Designing a minibinder for a Methylocystis plasmid stabilization protein

The site on this plasmid stabilization protein from Methylocystis mixes aromatic side chains with lysines and arginines. A binder has to cover the greasy surface while accommodating the positive charges around it, and water competes for every salt bridge it might make. All the structures and binding effects described here are computed, not measured.

Target sequence: MTRKVAFSNATLRDLDEIFEYLAEQSQDLARARRLLDSILDHLEKIASFSTMFGRPRDELALGLRGFAYKKYVIYLRYEGKSLLVVNILHARRDAQALFGPEGGPSP

Starting minibinder: MSAEEIYIRLRELMELAEEELEDFFEDDPDDFDDDEENFYKFLFETLEDLIDMIIKLYDEYNSLEGSNPSIDKSYEKVLSLFEEFKEAVQ

In silico complex, binder last:
């Protein structure tokens, strides 16, 4: 089953931040664009497989999965015919702080 | 799953794994000064899952008639790179 890649608003902001960071670090917009394109191409490849990618991260959010790509951790959720990209975070970011514990407060 | 689907899926999985492994060996470790241990844990898990899928699908490929030297060569390369990766992160 081939899925359609969809992006959360948070992912769109993540991609903007990644581009700005890479452009600033490299002073080379073409390189920053190429890395962004490689991330997007990778996501399209993953969406083409019937197998679900990423390790379950239900402790961060129900149904969330995560995997590493090019110094980023990509968080996603499989939603029927869609592969929803929830966030793309640099490896140094604390995902616990962003998502919080699944299930909310303790009983 | 058809023989063609097995070939296509196996090639794509091996390409994904090979790309990550080659990036690891070509990258400057200084780019991961913060939280390097956490990232390498995620990377190891990602690669371990990819390799497991590749091994299972390669077994299906071996049950087919005929052989594809390109697939066999890529398979050997990916497994070799993963062994090197495991040594590098331990």
């Amino acid at each position: 089953m081939t899925r359609k890649v969809a992006f959360s608003n948070a992912t769109l902001r993540d991609l903007d931040e990644i581009f700005e960071y890479l452009a600033e670090q490299s002073q080379d917009l073409a390189r920053a664009r190429r890395l962004l394109d490689s991330i997007l191409d990778h996501l399209e490849k993953i969406a083409s497989f019937s197998t679900m990618f990423g390790r379950p991260r239900d402790e961060l959010a129900l149904g969330l999965r995560g995997f590493a790509y090019k110094k980023y951790v990509i968080y996603l959720r499989y939603e029927g015919k869609s592969l929803l990209v929830v966030n793309i975070l640099h490896a140094r970011r604390d995902a616990q702080a962003l998502f919080g514990p699944e299930g909310g407060p303790s009983p | 799953m058809s023989a063609e689907e097995i070939y296509i899926r196996l090639r794509e999985l091996m390409e994904l794994a090979e790309e990550e492994l080659e990036d690891f060996f070509e990258d400057d470790p200084d780019d991961f000064d913060d939280d390097e241990e956490n990232f390498y844990k995620f990377l190891f898990e990602t690669l371990e899952d990819l390799i497991d899928m590749i091994i299972k699908l390669y077994d299906e490929y071996n049950s087919l008639e005929g052989s594809n030297p390109s697939i066999d060569k890529s398979y050997e390369k990916v497994l070799s790179l993963f062994e090197e990766f495991k040594e590098a992160v331990q």

The binder faces the target with its first two helices and the loop between them. Each design is made from, and compared with, the best one so far, which we call the template.

1. Carrying E15→D/D27→A/L43→F, the binder forms a predicted interaction weaker than the template's. In the template, E15 and D27 of helix 1 pair with target K45 and K71, and L43 of helix 2 rests on target A68. Shortening one acid, removing another and enlarging the leucine could each do harm, but the model cannot place this variant reliably enough to tell.

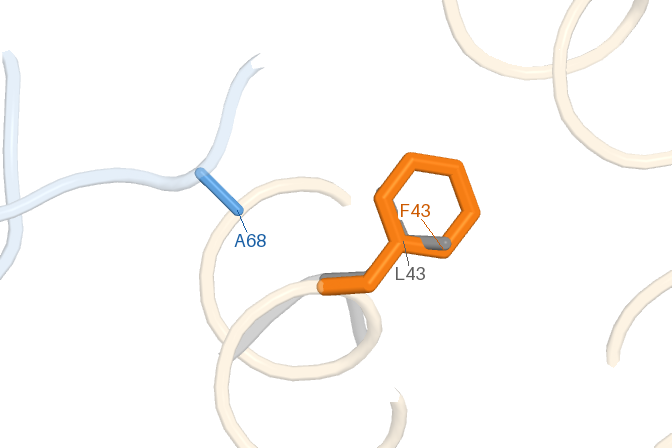
L43→F beside target A68, with the old side chain gray, the new one orange and the target's residues blue. Only one of the repeated predictions is pictured each time, with dashes for its possible hydrogen bonds; the text follows the consensus of the predictions, so the two can differ.

2. With R9→N/F39→M/T46→F, the binder is expected to bind worse than the template. The original R9 lies against target F49, and F39 covers target A68, K71 and A91. Binder T46 hydrogen-bonds to the backbone of target A68, which a phenylalanine side chain cannot do. That is a plausible cost, though again there is no trustworthy pose to inspect.

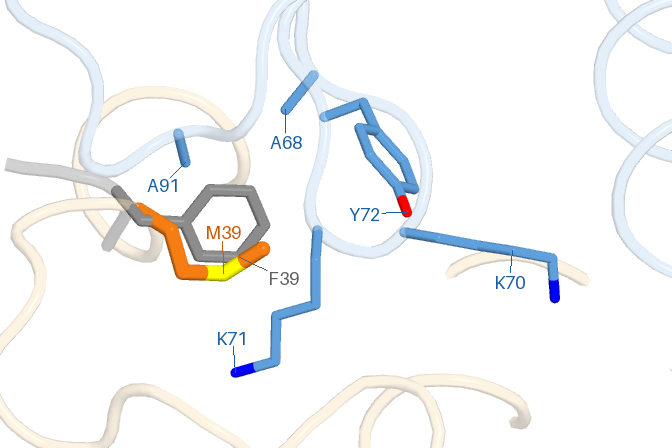
F39→M near target A68, K71 and A91.

3. E12→D/F42→I seems to enhance predicted affinity greatly. On helix 2, F42 lay against target R57 and V73, whereas the isoleucine settles on F67, A68 and V73, and binder F39 now reaches V73 too. The smaller side chain may let the helix sit more snugly on these hydrophobic strand residues. D12 only grazes target F49, which E12 rested on, but the two effects cannot be separated. This design becomes the template.

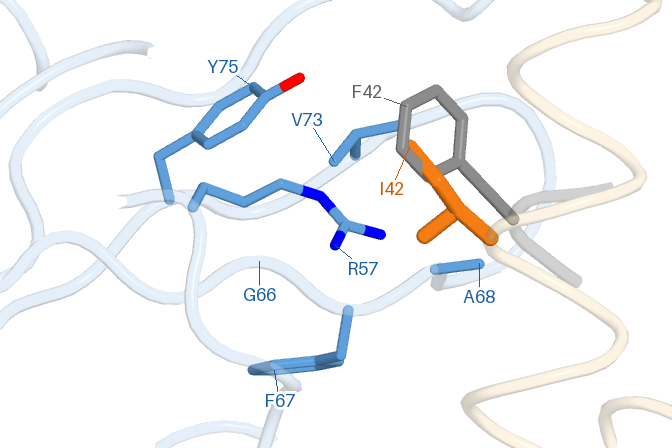
F42→I among target R57, F67, A68 and V73.

4. For R9→H/K56→A, the computed verdict on binding is steady. In this template, R9 hydrogen-bonds to target S48 and lies against F49, and histidine keeps only the F49 contact. Binder position 56 makes no lasting contact as either residue. The bonds to S48 thus look dispensable, at least with histidine here. The template is unchanged.

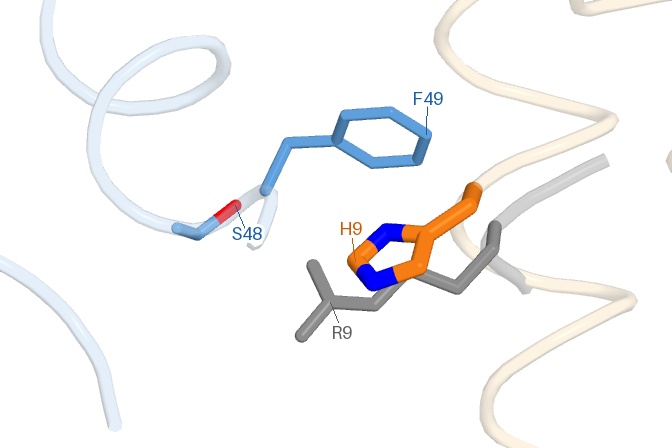
R9→H beside target S48 and F49.

5. The model says D23→R/D33→P greatly weakens the interface. Binder D23 was just within reach of target K70, and the arginine lies on Y69 instead. In the loop, proline touches target K71 but gives up the salt bridge from D33 to target R92. The binder shifts, taking R9 and L13 off target F49. Losing two acids and adding a base probably suits this positive surface poorly.

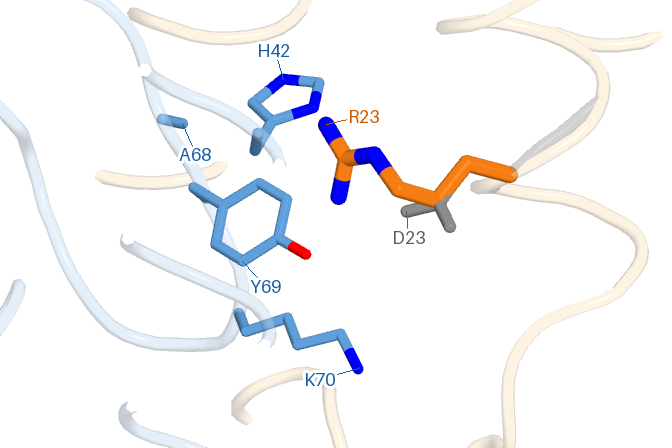
D23→R near target Y69 and K70, with the old binder laid onto the new pose.

6. Carrying E20→F/D23→Q/F39→K, the binder makes a far weaker predicted interaction than the template does. No reliable pose emerges, so we can only reason from the old contacts. Binder E20 lay on target Y69 and hydrogen-bonded to the backbone of K70, a bond phenylalanine cannot supply. A lysine at binder position 39 would also bring positive charge up to target K71.

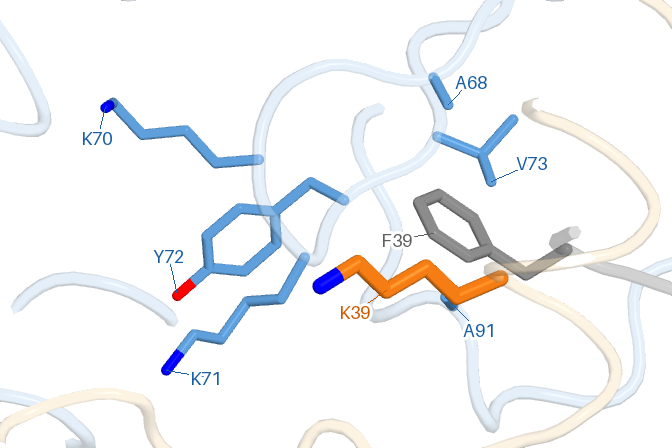
F39→K near target A68, K71, V73 and A91.

7. With D12→Q/E19→K/E20→Q, the binder is predicted to bind much like the template. Q12 brushes the target only lightly, as D12 did. K19 replaces a salt bridge to target K70 with a like-charge approach, while Q20 stays on target Y69 and bonds to the backbone of A68. A new salt bridge from binder E36 to target K71 may compensate. Evidently not every acid is essential, but the template stays.

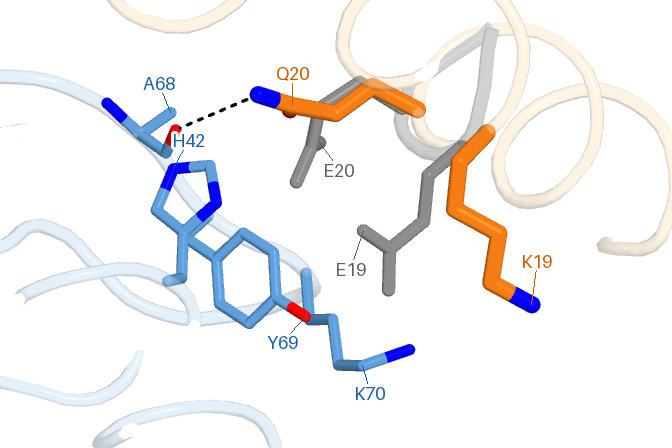
E20→Q and E19→K near target A68, Y69 and K70.

8. D35→W/F39→R/L43→I appears to diminish predicted affinity sharply. All three lie on helix 2. Tryptophan leans on target R92 without the salt bridge that aspartate made, and isoleucine hardly reaches target A68. Of the broad patch F39 covered, arginine keeps only target A91. Packing is lost, and the added positive charge is probably unwelcome near target K71 and R92.

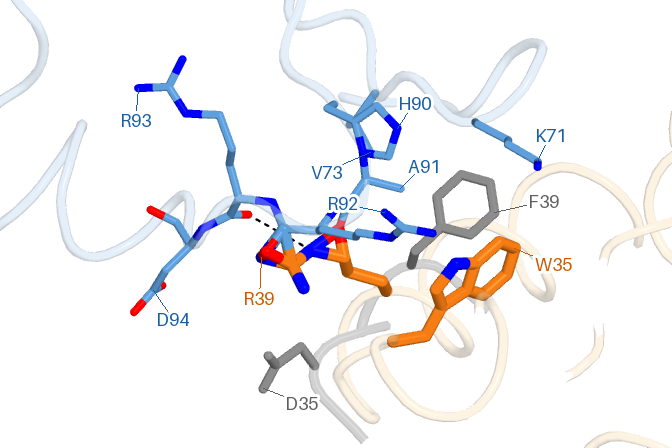
F39→R and D35→W near target K71, A91 and R92.

9. With L16→D/D35→H/D49→N, predicted binding holds steady. Where L16 simply touched target H42, aspartate adds a hydrogen bond to it and a salt bridge to K45, although binder E15 loses its own bridge to that lysine. H35 and N49 give up salt bridges to target R92 and R55, finding A91 and F53/G54 instead. Gains and losses appear to cancel, and we keep the template.

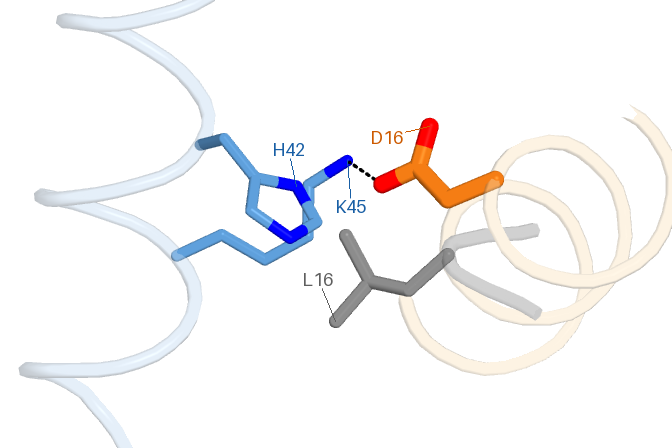
L16→D beside target H42 and K45.

10. According to the model, R9→H/S80→T leaves the interface about as strong as before. Histidine again keeps target F49 and drops the bonds to S48, while position 80, on helix 3, has no stable target contact before or after. This supports design 4 in showing histidine tolerated at position 9. Neither substitution is carried forward.

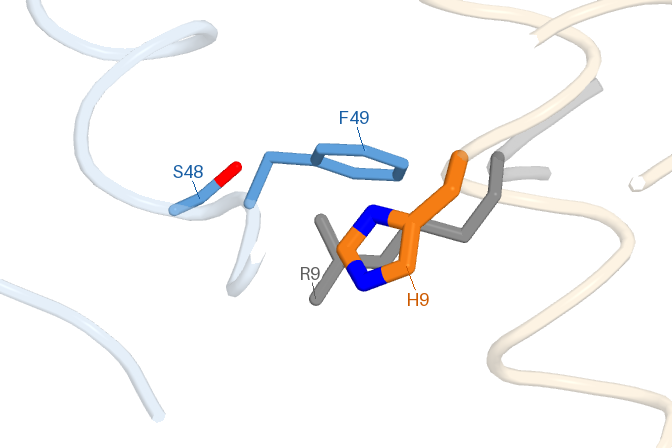
R9→H next to target S48 and F49.

11. Carrying R9→M/I42→L, the binder forms a much weaker modelled interaction than the template. Methionine retains target F49 without bonding to S48, just as histidine did. Leucine keeps target F67 and V73 but loses A68, and binder E19 leaves target Y69. The branching of residue 42 may matter, yet these modest changes do not readily explain so large a drop.

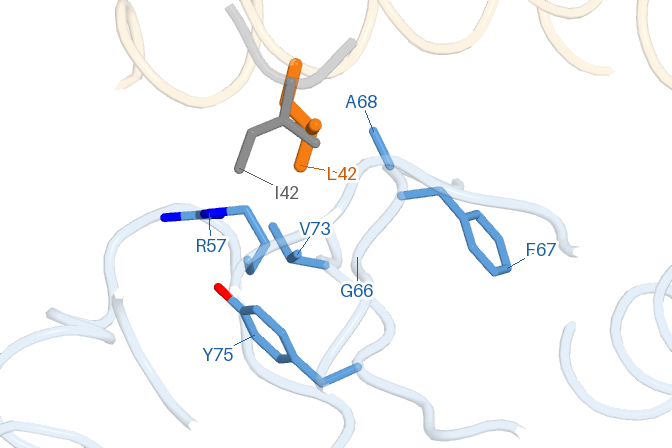
I42→L among target F67, A68 and V73.

12. With R9→L/E48→P, the binder is expected to bind far worse than the template, and its placement is uncertain. Leucine cannot make the hydrogen bonds of R9 to target S48. Proline removes the salt bridge from binder E48 to target R55 and, lacking a backbone NH, probably disturbs helix 2 as well.

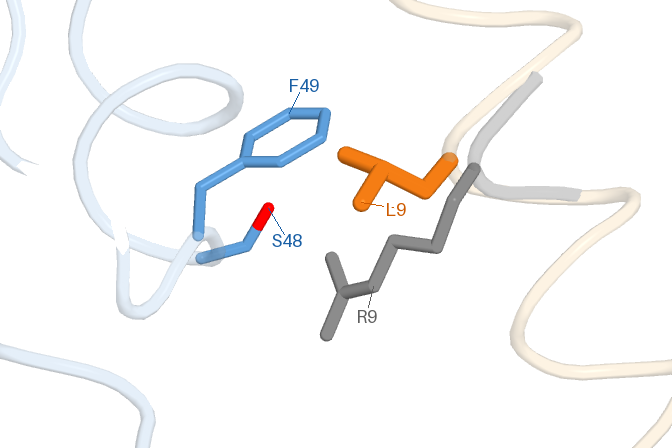
R9→L near target S48 and F49, with the variant laid onto the earlier design's pose.

13. R9→L/D33→A seems to lower predicted affinity. Leucine sits on target F49 without bonding to S48, alanine abandons target R92, and binder E15 loses its bridge to target K45. The decline is milder than in design 12, consistent with the proline doing extra harm there. Either the lost charge pairs or an aliphatic residue at position 9 could account for it.

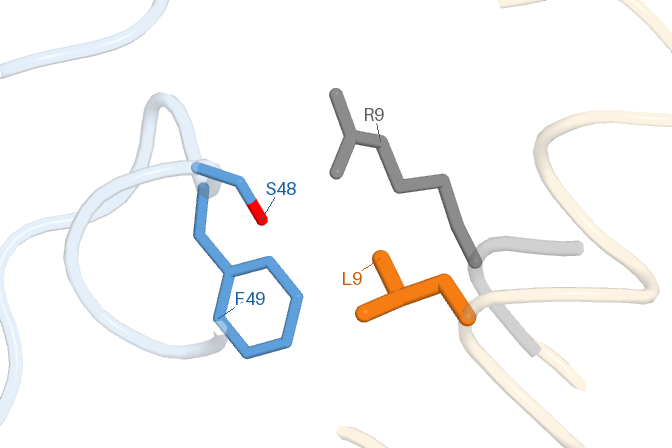
R9→L beside target S48 and F49.

14. For L16→I/F39→E/I42→A, the computed verdict is greatly improved binding. The binder takes up a new pose. Whereas L16 touched only target H42, I16 nestles among H42, K45, I46, F49, F53 and F67. E39 trades the phenylalanine's hydrophobic patch for salt bridges to target K71 and R92, a charge match that methionine, lysine and arginine could not offer. A42 makes only glancing contact, and its small size may permit the move. Binder D12 gains a hydrogen bond to target T51. No single substitution can take the credit, and all three enter the new template.

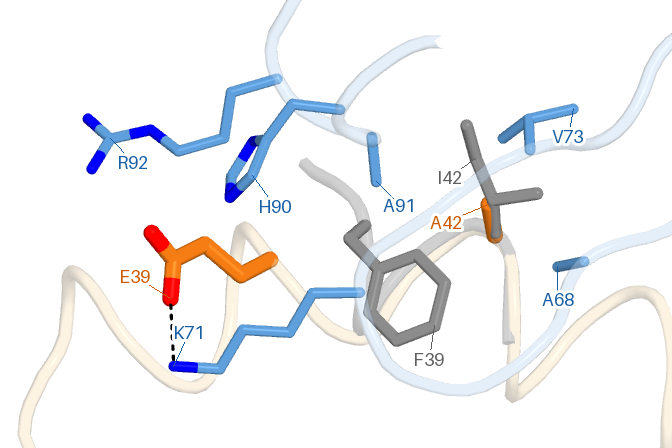
F39→E and I42→A near target A68, K71, V73 and R92, with the old binder laid onto the new pose.

15. The model predicts that R9→H/D12→E/L50→M greatly weakens the interface. H9 moves from the fringe of target T51 onto F49, and E12 loses the aspartate's hydrogen bond to T51. On helix 2, methionine keeps target F53 but misses F67, which L50 also covered. The binder shifts and I16 leaves target K45, suggesting that the template's fit has come undone.

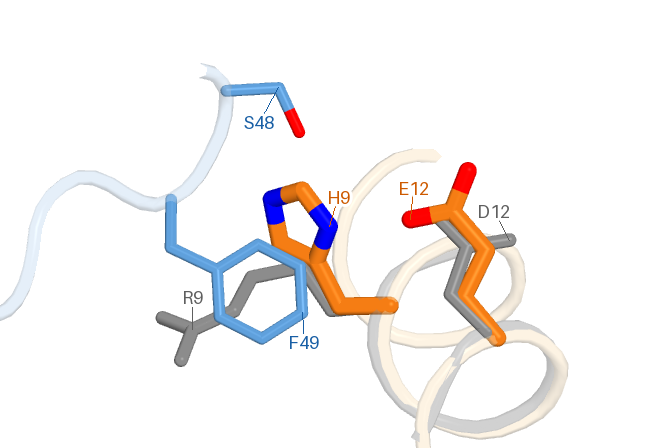
D12→E and R9→H near target S48 and F49, with the old binder laid onto the new pose.

16. Carrying R9→H/D12→E/D49→Y, the binder forms a predicted interaction that roughly matches the template's. This time H9 and E12 both hydrogen-bond to target T51, and E12 to S50 as well. Tyrosine exchanges the salt bridge to target R55 for packing along G54, R55 and P56. Since the first two substitutions are shared with design 15, suspicion there falls on L50→M, unless tyrosine is compensating here. The template stands.

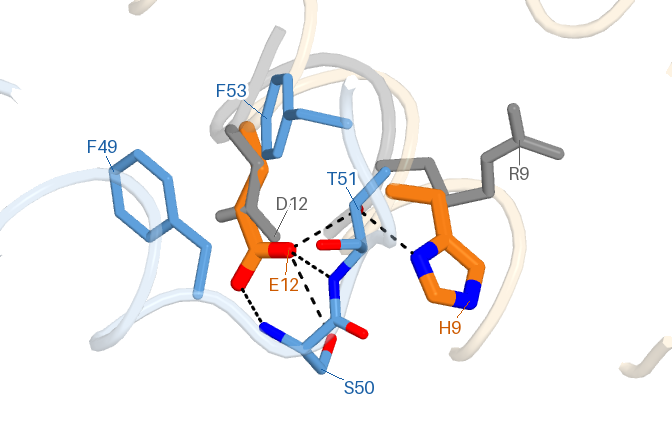
D12→E and R9→H beside target F49, S50 and T51.

17. With D23→L/N38→A, the binder is predicted to bind far worse than the template. Leucine still touches target Y69 but cannot hydrogen-bond to it as D23 did. A38 gains a contact with target R92 that asparagine lacked, while binder E19 loses its bond to target H42. Every design replacing D23 has fared badly, suggesting that an acid suits this spot near target K70, although other substitutions always came along.

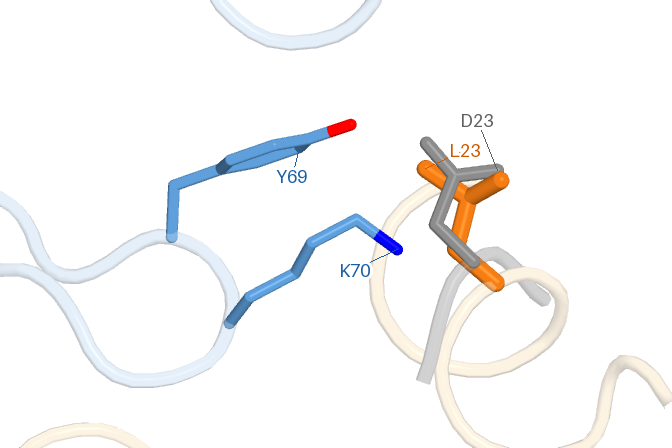
D23→L beside target Y69 and K70.

18. I8→R/E15→S/E20→D seems to cut predicted affinity severely. Binder I8 was marginal, and arginine finds no lasting partner. Serine loses the contact of E15 with target F49. E20 hydrogen-bonded to target H42 and lay against F67 and Y69, whereas aspartate only skims A68, Y69 and K70. Binder I16 also leaves target I46 and F67. Reach probably matters at position 20, where the equally long glutamine was tolerated earlier.

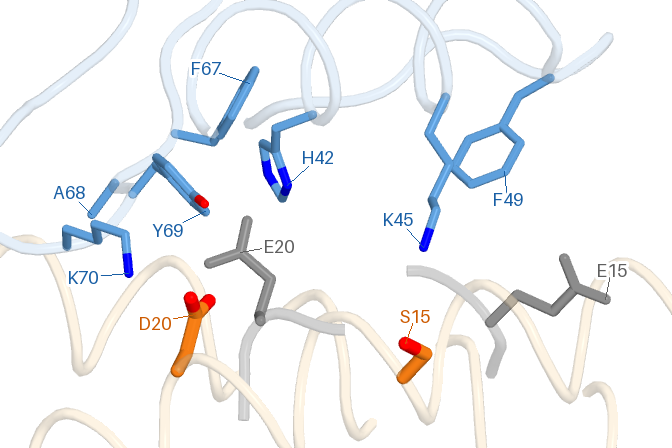
E20→D and E15→S near target H42, K45, F49, F67 and Y69.

19. With R9→G/D35→Q, the modelled binding is much worse. R9 only grazed target T51, but glycine may loosen helix 1, and the binder shifts so that D12 loses target F49 and T51. Glutamine forfeits the salt bridge from D35 to target R92. That loss alone may not explain the drop, since design 9 tolerated histidine there.

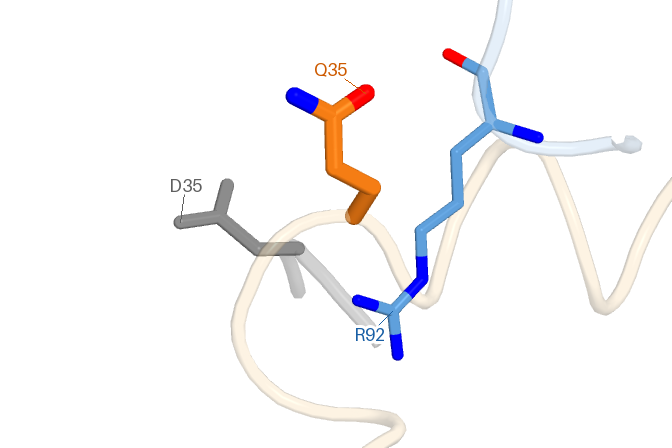
D35→Q beside target R92, with the old binder laid onto the new pose.

The best design overall is design 14, which carries E12→D/L16→I/F39→E/F42→A relative to the start. It is predicted to bind far better than the starting binder, with a confidently modelled interface.

Final sequence: MSAEEIYIRLRDLMEIAEEELEDFFEDDPDDFDDDEENEYKALFETLEDLIDMIIKLYDEYNSLEGSNPSIDKSYEKVLSLFEEFKEAVQ

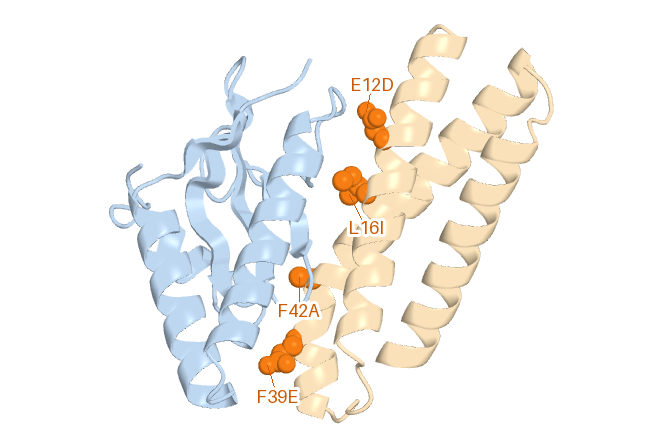
The final complex, with the target pale blue, the binder pale orange and the side chains that differ from the start as orange spheres.

For this target, the predictions favor a hydrophobic center with acids around it. Binder I16, L13 and L50 cover the patch around target F53 and F67, with L43 and T46 against target A68 and the threonine bonding to its backbone. A small residue at binder position 42 accompanies the best fit.

Around that center, the model prefers an acid at binder position 39 for target K71 and R92, a long polar side chain at 20 for target H42 and Y69, aspartate at 23 for target Y69, and a hydrogen-bonding residue at 12 for target T51. Binder E19, D27, D35 and D49 pair with target K45, K70, R92 and R55, respectively, although some of these acids, notably D49, look replaceable.

The predictions argue against positive charge at binder positions 23 and 39, shorter side chains at 15 and 20, methionine at 50, proline within helix 2, and glycine or an aliphatic residue at 9. Because the substitutions always came in groups, these are inferences about single positions, and they still need testing at the bench.